# Nanobody variants against an XRE family transcriptional regulator

The target is an XRE family transcriptional regulator: MSEPEQLSLGAVIRDARKERGWSQTALGEKSGVSRPTIARVESDSDVTTATLAKIAEALGLTLELKGRG

The starting nanobody, numbered sequentially along its chain: QVQLVETGGGLVQPGGSLRLSCTASGFTVSKNNMHWVRQAPGKGLEWLSGIFGGDAIAFYADSVKGRFTISRDNAKNTLYLQMNSLQPDDTAVYFCAKGRMLPNSDEGEYWGQGTQVTVSS

Co-folded model of the target and the binder:
């Protein structure tokens, strides 16, 4: 696993999940998001901001929408 | 060619505020995922906050939520970290970082030299 992956959005989410000892399935249950969607987020695939907000809340991360520009 | 220069650190009293700046050259801040990390004396790197993608989405670690705000000024090609309610545990060298979303990118990671923040009475 290379250093750049630790700084991506997906890497931040995966690392936060792993720090808690949670599987992707467990994060899915805690956030109300399907495990396949968790996997897509952790691989930096397309997801909605609503999905990210659910995941962030379950992980104790604060999501902020900065707006355009 | 790619450079990141952090400024704005200093000595502050507990409860104080600082705004850190990270001026980039050689790339466009708004087109890249940008992060703030810190390293306290004798500790490893701690990720604090990132601002992601063209959607301008930001995330914050638990340790700084509600106190720190990441932002950017695209006209100045500059990333900011507003730090409020600083405590001694926030004492560290603060770095901004440019990173790719996917592993194995040849662009690599770029880090500035860091700016020292010391919180002490």
């Amino acid at each position: 696993m290379s250093e750049p992956e630790q700084l991506s959005l997906g890497a931040v989410i995966r690392d936060a999940r792993k720090e808690r000892g949670w599987s992707q399935t467990a994060l899915g249950e805690k956030s109300g998001v399907s495990r396949p969607t968790i996997a897509r987020v952790e691989s930096d695939s397309d997801v909605t901001t609503a999905t990210l907000a659910k995941i962030a809340e379950a992980l104790g991360l604060t999501l902020e929408l900065k707006g355009r520009g | 060619q790619v450079q990141l220069v952090e400024t704005g650190g200093g000595l502050v009293q507990p409860g104080g505020s600082l705004r850190l700046s990270c001026t980039a050259s050689g790339f466009t801040v708004s087109k890249n995922n940008m992060h703030w990390v810190r390293q306290a004396p004798g500790k490893g790197l701690e990720w604090l906050s990132g601002i992601f993608g063209g959607d301008a989405i930001a995330f914050y670690a638990d340790s700084v939520k509600g106190r720190f705000t990441i932002s950017r000024d695209n006209a100045k090609n500059t990333l900011y970290l507003q730090m409020n309610s600083l405590q001694p545990d926030d004492t560290a060298v603060y770095f901004c970082a440019k990173g790719r979303m996917l592993p194995n990118s040849d662009e690599g990671e770029y880090w500035g030299q860091g700016t020292q923040v010391t919180v002490s009475s």

All structures and outcomes here are computed predictions, and real binding may differ.

## CDR2 and the target's strand

The first candidate puts tryptophan in place of Phe52 in the binder's CDR2, and predicted affinity decreases. In the parent, the best design so far, Phe52 rests against target Ser8 and Leu9. With tryptophan, the model cannot place the binder reliably, which suggests that the larger ring fits this spot poorly.

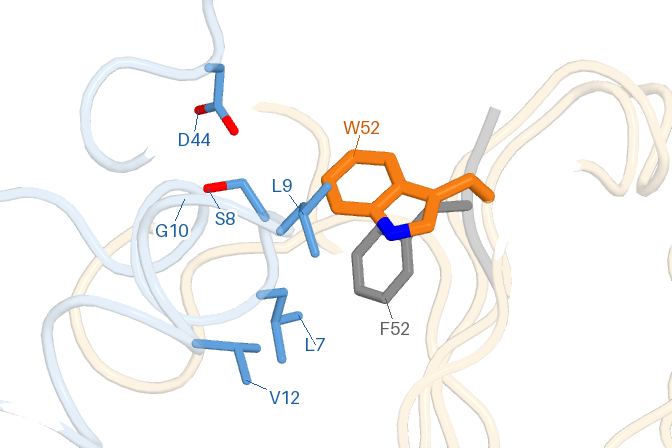
Tryptophan in place of Phe52, overlaid on the parent's pose near target Ser8 and Leu9, with the old side chain gray, the new one orange and target residues blue. In every panel, a dashed line is a polar contact in that particular model; the description keeps to bonds found in a majority of the models.

Leucine in place of both Phe52 and CDR3's Met101 gives a predicted loss. Met101 only grazes target Asp44 in the parent, and the variant has no dependable pose. Leucine may lack the flat surface that Phe52 offers target Ser8 and Leu9, but either mutation could be responsible.

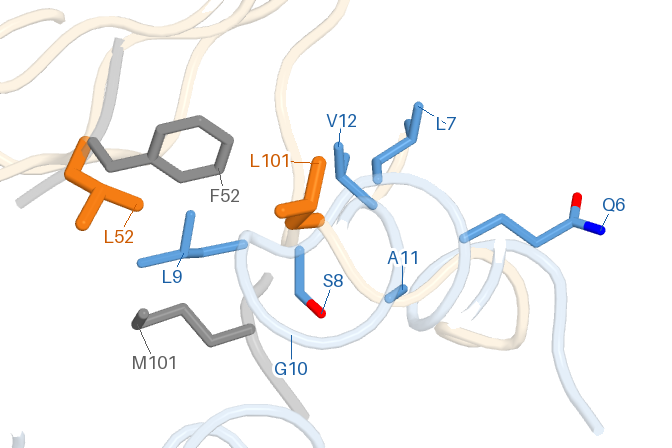
Leucine in place of Phe52 and Met101, overlaid on the parent's pose near target Leu7, Ser8 and Leu9.

With lysine in place of Ala58 in CDR2 and glutamine in place of Arg100 in CDR3, the nanobody is less likely to bind, by the model. Ala58 makes a backbone hydrogen bond with Glu64 in the target's strand and lies against target Lys66, while Arg100 brushes target Ser8. The variant's placement is uncertain. Repulsion between the lysines is conceivable, though losing Arg100 may matter as much.

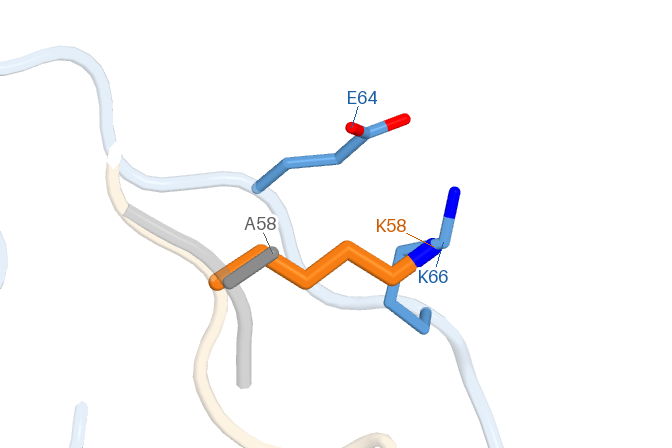
Lysine in place of Ala58, overlaid on the parent's pose beside target Glu64 and Lys66.

Arginine in place of Ala58, together with aspartate in place of Met101, leaves predicted affinity about unchanged, and the parent stays. Arg58 keeps the backbone bond and lies along target Glu64 and Lys66, bringing its positive charge near that lysine. Asp101 has no steady partner, and binder Ile70 loses its backbone hydrogen bond to target Lys66. Gains and costs may cancel, but a positive charge at 58 is tolerated in this pairing.

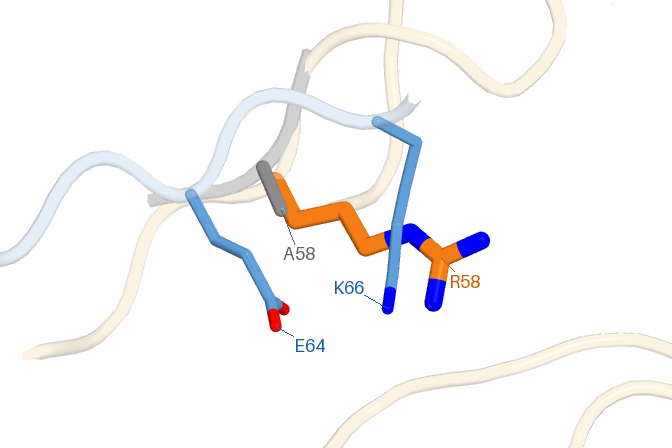
Arginine in place of Ala58, beside target Glu64 and Lys66.

Putting leucine in place of Ile57 in CDR2 brings a predicted loss. Isoleucine touches target Thr49 and Leu63, whereas leucine yields no trustworthy complex. The two side chains are equally large and both hydrophobic, so shape or isoleucine's greater preference for strands may be the difference.

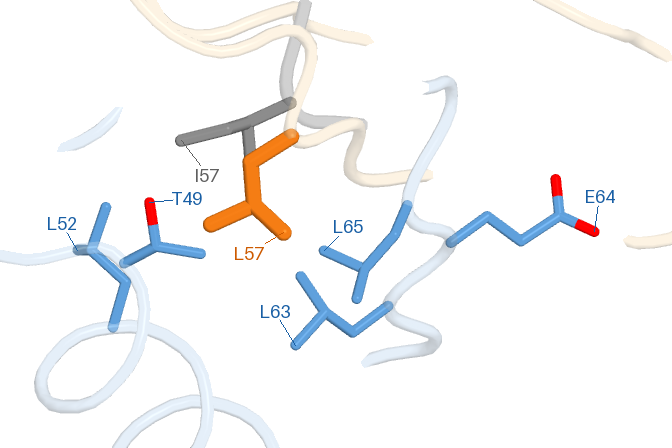
Leucine in place of Ile57, near target Thr49, Leu52 and Leu63.

The next candidate has phenylalanine in place of Ile57 and serine in place of CDR3's Leu102, and predicted affinity increases greatly. Where isoleucine meets target Thr49 and Leu63, the ring reaches Leu9, Leu52, Leu63 and Leu65. Position 102 stays peripheral: leucine skims target Ser43 and Asp44, and serine only Asp44. Filling the leucine cluster is the likelier explanation, although the mutations are not tested separately. Both enter the new parent.

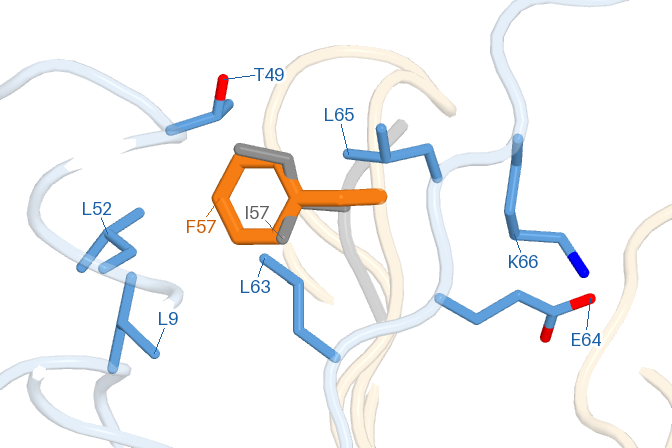
Phenylalanine in place of Ile57, among target Leu9, Leu52, Leu63 and Leu65.

Glycine in place of the binder's Ala56, also in CDR2, causes a large predicted loss. Alanine pairs its backbone with that of target Lys66, and the glycine variant finds no reliable position. Glycine could make the same hydrogen bond, so its extra flexibility may be what unsettles this segment.

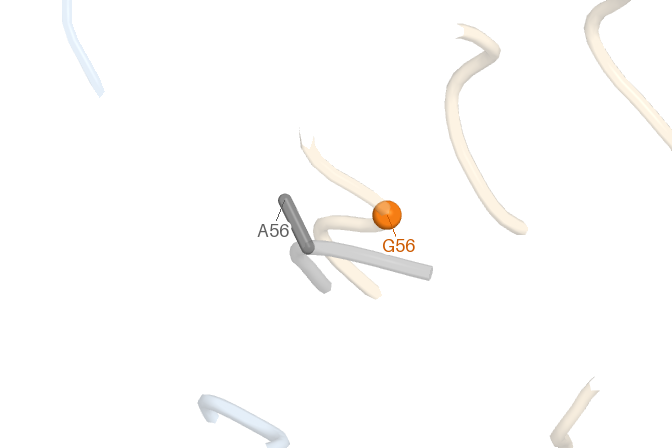
Glycine in place of the binder's Ala56.

With tyrosine in place of that same Ala56, predicted affinity decreases. The backbone bond to target Lys66 survives, and the ring adds contact with target Lys66 and Gly67. These contacts do not explain the loss. Alanine stays, having outperformed both a smaller and a larger residue.

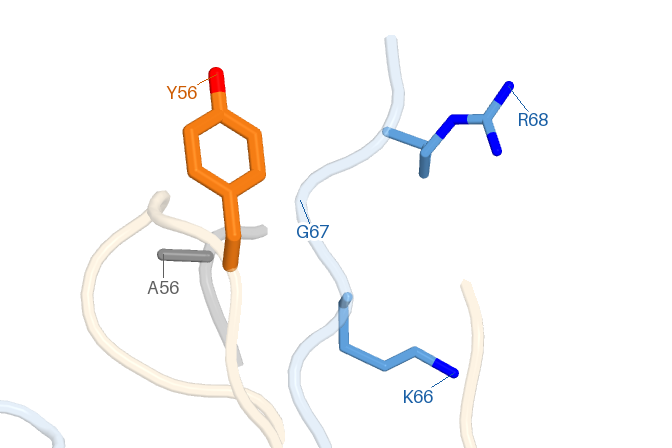
Tyrosine in place of the binder's Ala56, near target Lys66, Gly67 and Arg68.

Arginine in place of Phe59 in CDR2 makes the design far less likely to bind, by the model. The parent's ring sits among target Leu9, Ile13, Leu52, Ala56, Leu61 and Leu63, while the variant cannot be placed with confidence. Burying a charge in such a nonpolar patch probably costs its hydration without supplying a polar partner.

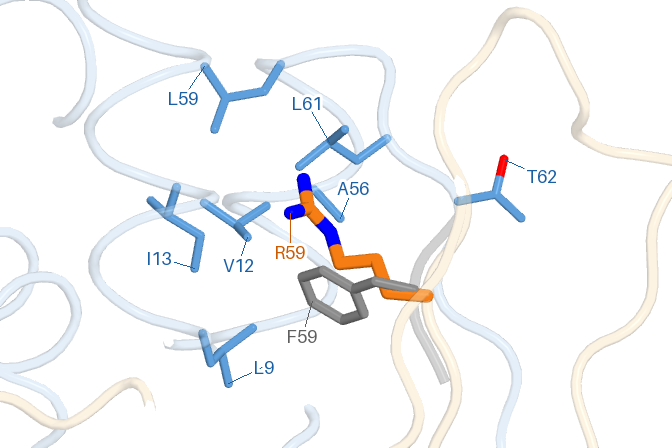
Arginine in place of Phe59, overlaid on the parent's pose near target Leu9, Ile13, Ala56 and Leu61.

## CDR3, CDR1 and the target's N-terminal segment

Alanine in place of Gly99 in CDR3 gives a predicted loss. Either residue makes only glancing contact with target Leu7, but neighbouring binder Arg100 loses its backbone hydrogen bond to that leucine. Glycine may permit a loop shape that lines up this bond.

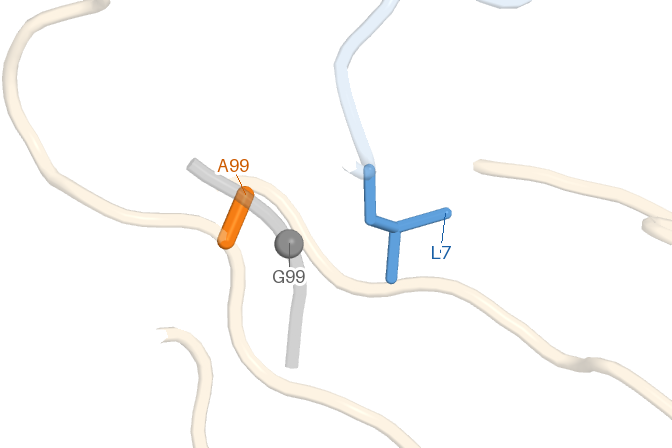
Alanine in place of Gly99, beside target Leu7.

Further along CDR3, alanine in place of Pro103 gives a predicted gain and is carried forward. Proline lies against target Ser43 and Asp44; alanine instead touches target Gln6 and hydrogen bonds to Asp44 through its backbone. Unlike proline, alanine has a backbone NH to donate and more freedom to turn, either of which could help. Elsewhere, binder Phe57 gains contact with target Thr49, and binder Phe59 loses target Leu52.

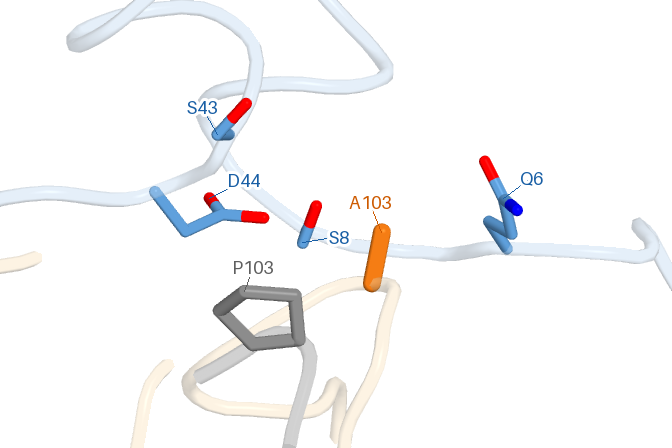
Alanine in place of Pro103, near target Gln6, Ser43 and Asp44.

With methionine in place of His35 in CDR1, predicted affinity decreases sharply. Histidine rests against target Leu7, and no convincing complex emerges with methionine. Hydrophobicity alone seems insufficient here: the compact ring may support Leu7, or the surrounding binder loops, in a way a flexible chain cannot.

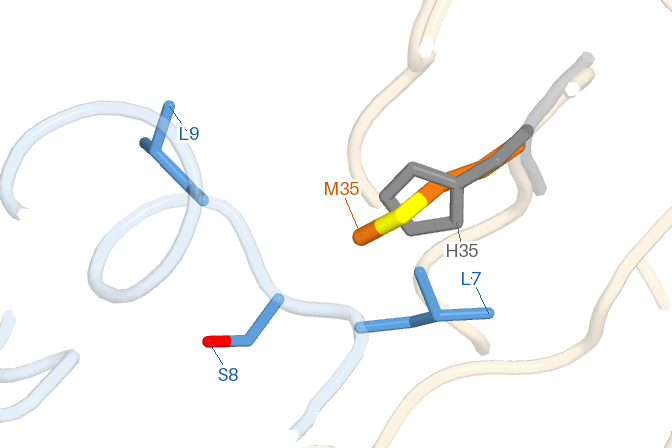
Methionine in place of His35, near target Leu7, Ser8 and Leu9.

Valine in place of Glu109 in CDR3 makes the design far more likely to bind, by the model, and this candidate becomes the parent. Glutamate touches target Gln6 and Leu7 and hydrogen bonds to the Leu7 backbone, but sits near the like charge of target Glu3. Valine gives up that bond and lies against target Glu5, Gln6 and Leu7. Target Met1 now meets the binder's framework, touching Val37 and pairing backbones with Leu45. Removing the repulsion plausibly lets the target's acidic N-terminus settle onto the nanobody.

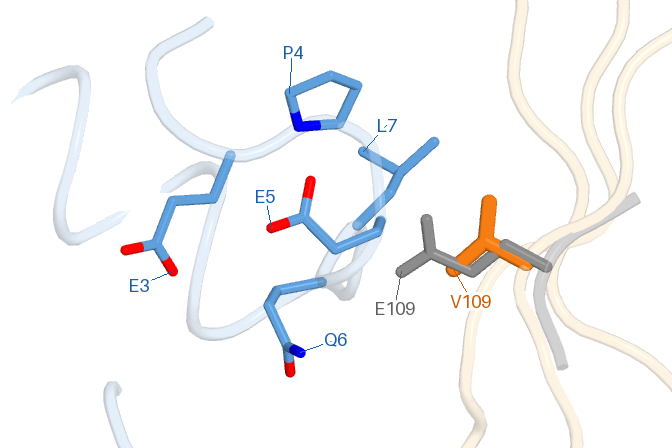
Valine in place of Glu109, alongside target Glu3, Glu5, Gln6 and Leu7.

## The target's leucine cluster

Valine in place of Phe57 produces a large predicted loss. The ring spans target Leu9, Leu52, Leu63 and Leu65, of which valine reaches only Leu63. Binder Val37 and Leu45 also lose target Met1. New hydrogen bonds from binder His35 and Arg100 to the target's backbone do not compensate, nor does contact between binder Ala56 and target Lys66. This single mutation supports the inference that position 57 needs the ring's reach.

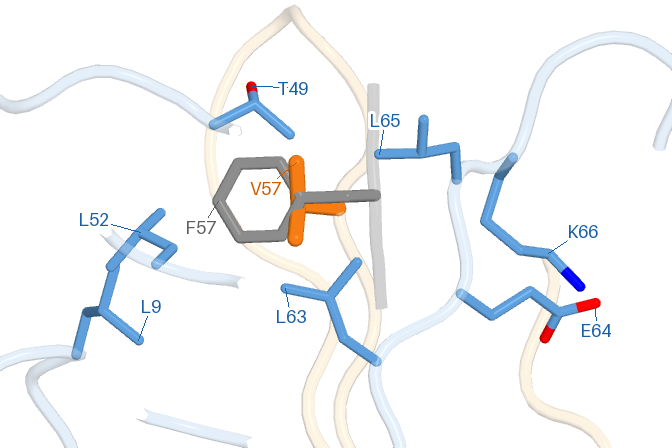
Valine in place of Phe57, near target Leu9, Leu52, Leu63 and Leu65.

## The middle and base of CDR3

With arginine in place of Met101, predicted affinity decreases steeply. Methionine scarcely reaches target Asp44, and arginine only skims target Ser8 and Asp44, forming no salt bridge. Binder Val37 and Leu45 lose their hold on target Met1, which may contribute, but the local contacts do not explain why.

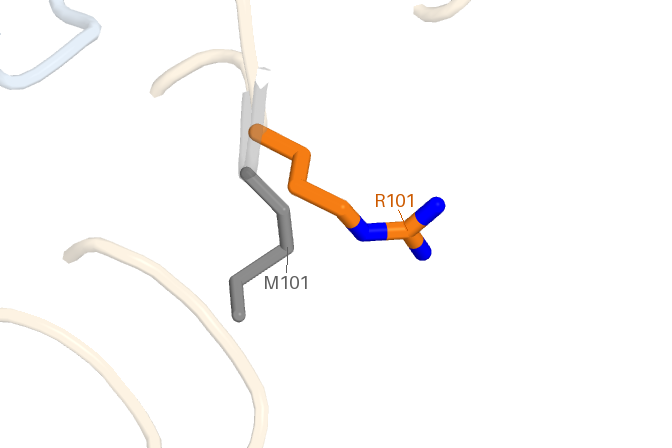
Arginine in place of the binder's Met101.

Tryptophan in place of Ala97, at the base of CDR3, brings a large predicted loss. Alanine hardly meets target Leu7, whereas tryptophan presses against target Pro4 and Leu7. Binder His35 and Arg100 gain hydrogen bonds to the backbones of target Leu7 and Gln6, respectively, yet target Met1 loses its contacts with binder Val37 and Leu45. The bulky ring may push the N-terminus off its path across the framework.

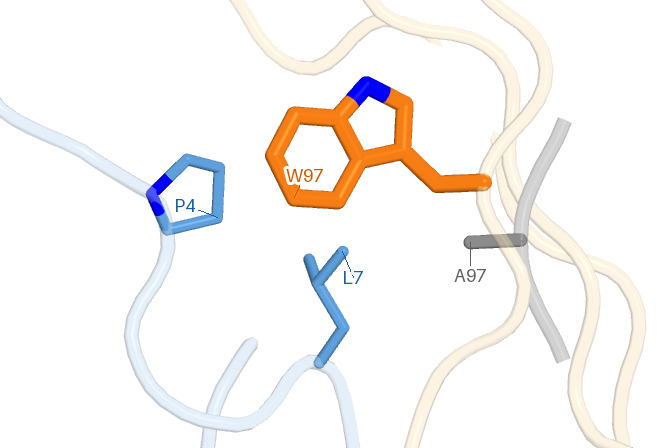
Tryptophan in place of Ala97, beside target Pro4 and Leu7.

## The whole interface

The best design overall carries phenylalanine in place of Ile57, serine in place of Leu102, alanine in place of Pro103 and valine in place of Glu109. It shows a large predicted gain over the start, and its interface is modelled with confidence.

Its sequence: QVQLVETGGGLVQPGGSLRLSCTASGFTVSKNNMHWVRQAPGKGLEWLSGIFGGDAFAFYADSVKGRFTISRDNAKNTLYLQMNSLQPDDTAVYFCAKGRMSANSDEGVYWGQGTQVTVSS

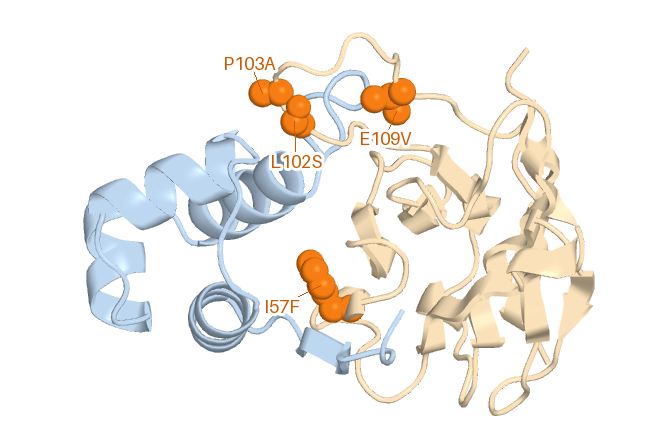
The final complex, with the target pale blue, the binder pale orange and the side chains that differ from the start as orange spheres.

The predictions favor a binder that holds two parts of this target. In and beside CDR2, binder Ala56, Ala58 and Tyr60 pair backbones with target Lys66, Glu64 and Thr62. Phenylalanines at binder positions 52, 57 and 59 cover the hydrophobic surface around target Leu9, Leu52 and Leu63, and alanine is the preferred residue among those tried at 56.

The target's N-terminal segment lies across binder His35, Val37, Leu45, Arg100, Val109 and Trp111. Here the predictions favor histidine at 35, a small nonpolar side chain at 109, alanine at 97 and glycine at 99, with alanine at 103 offering its backbone to target Asp44.

They disfavor a negative charge near target Glu3, arginine at binder positions 59 or 101, glycine at 56, smaller aliphatic side chains at 57, and tryptophan at 52 or 97. Extra local contact does not ensure a predicted gain, so each mutation is best judged by what happens across the whole interface.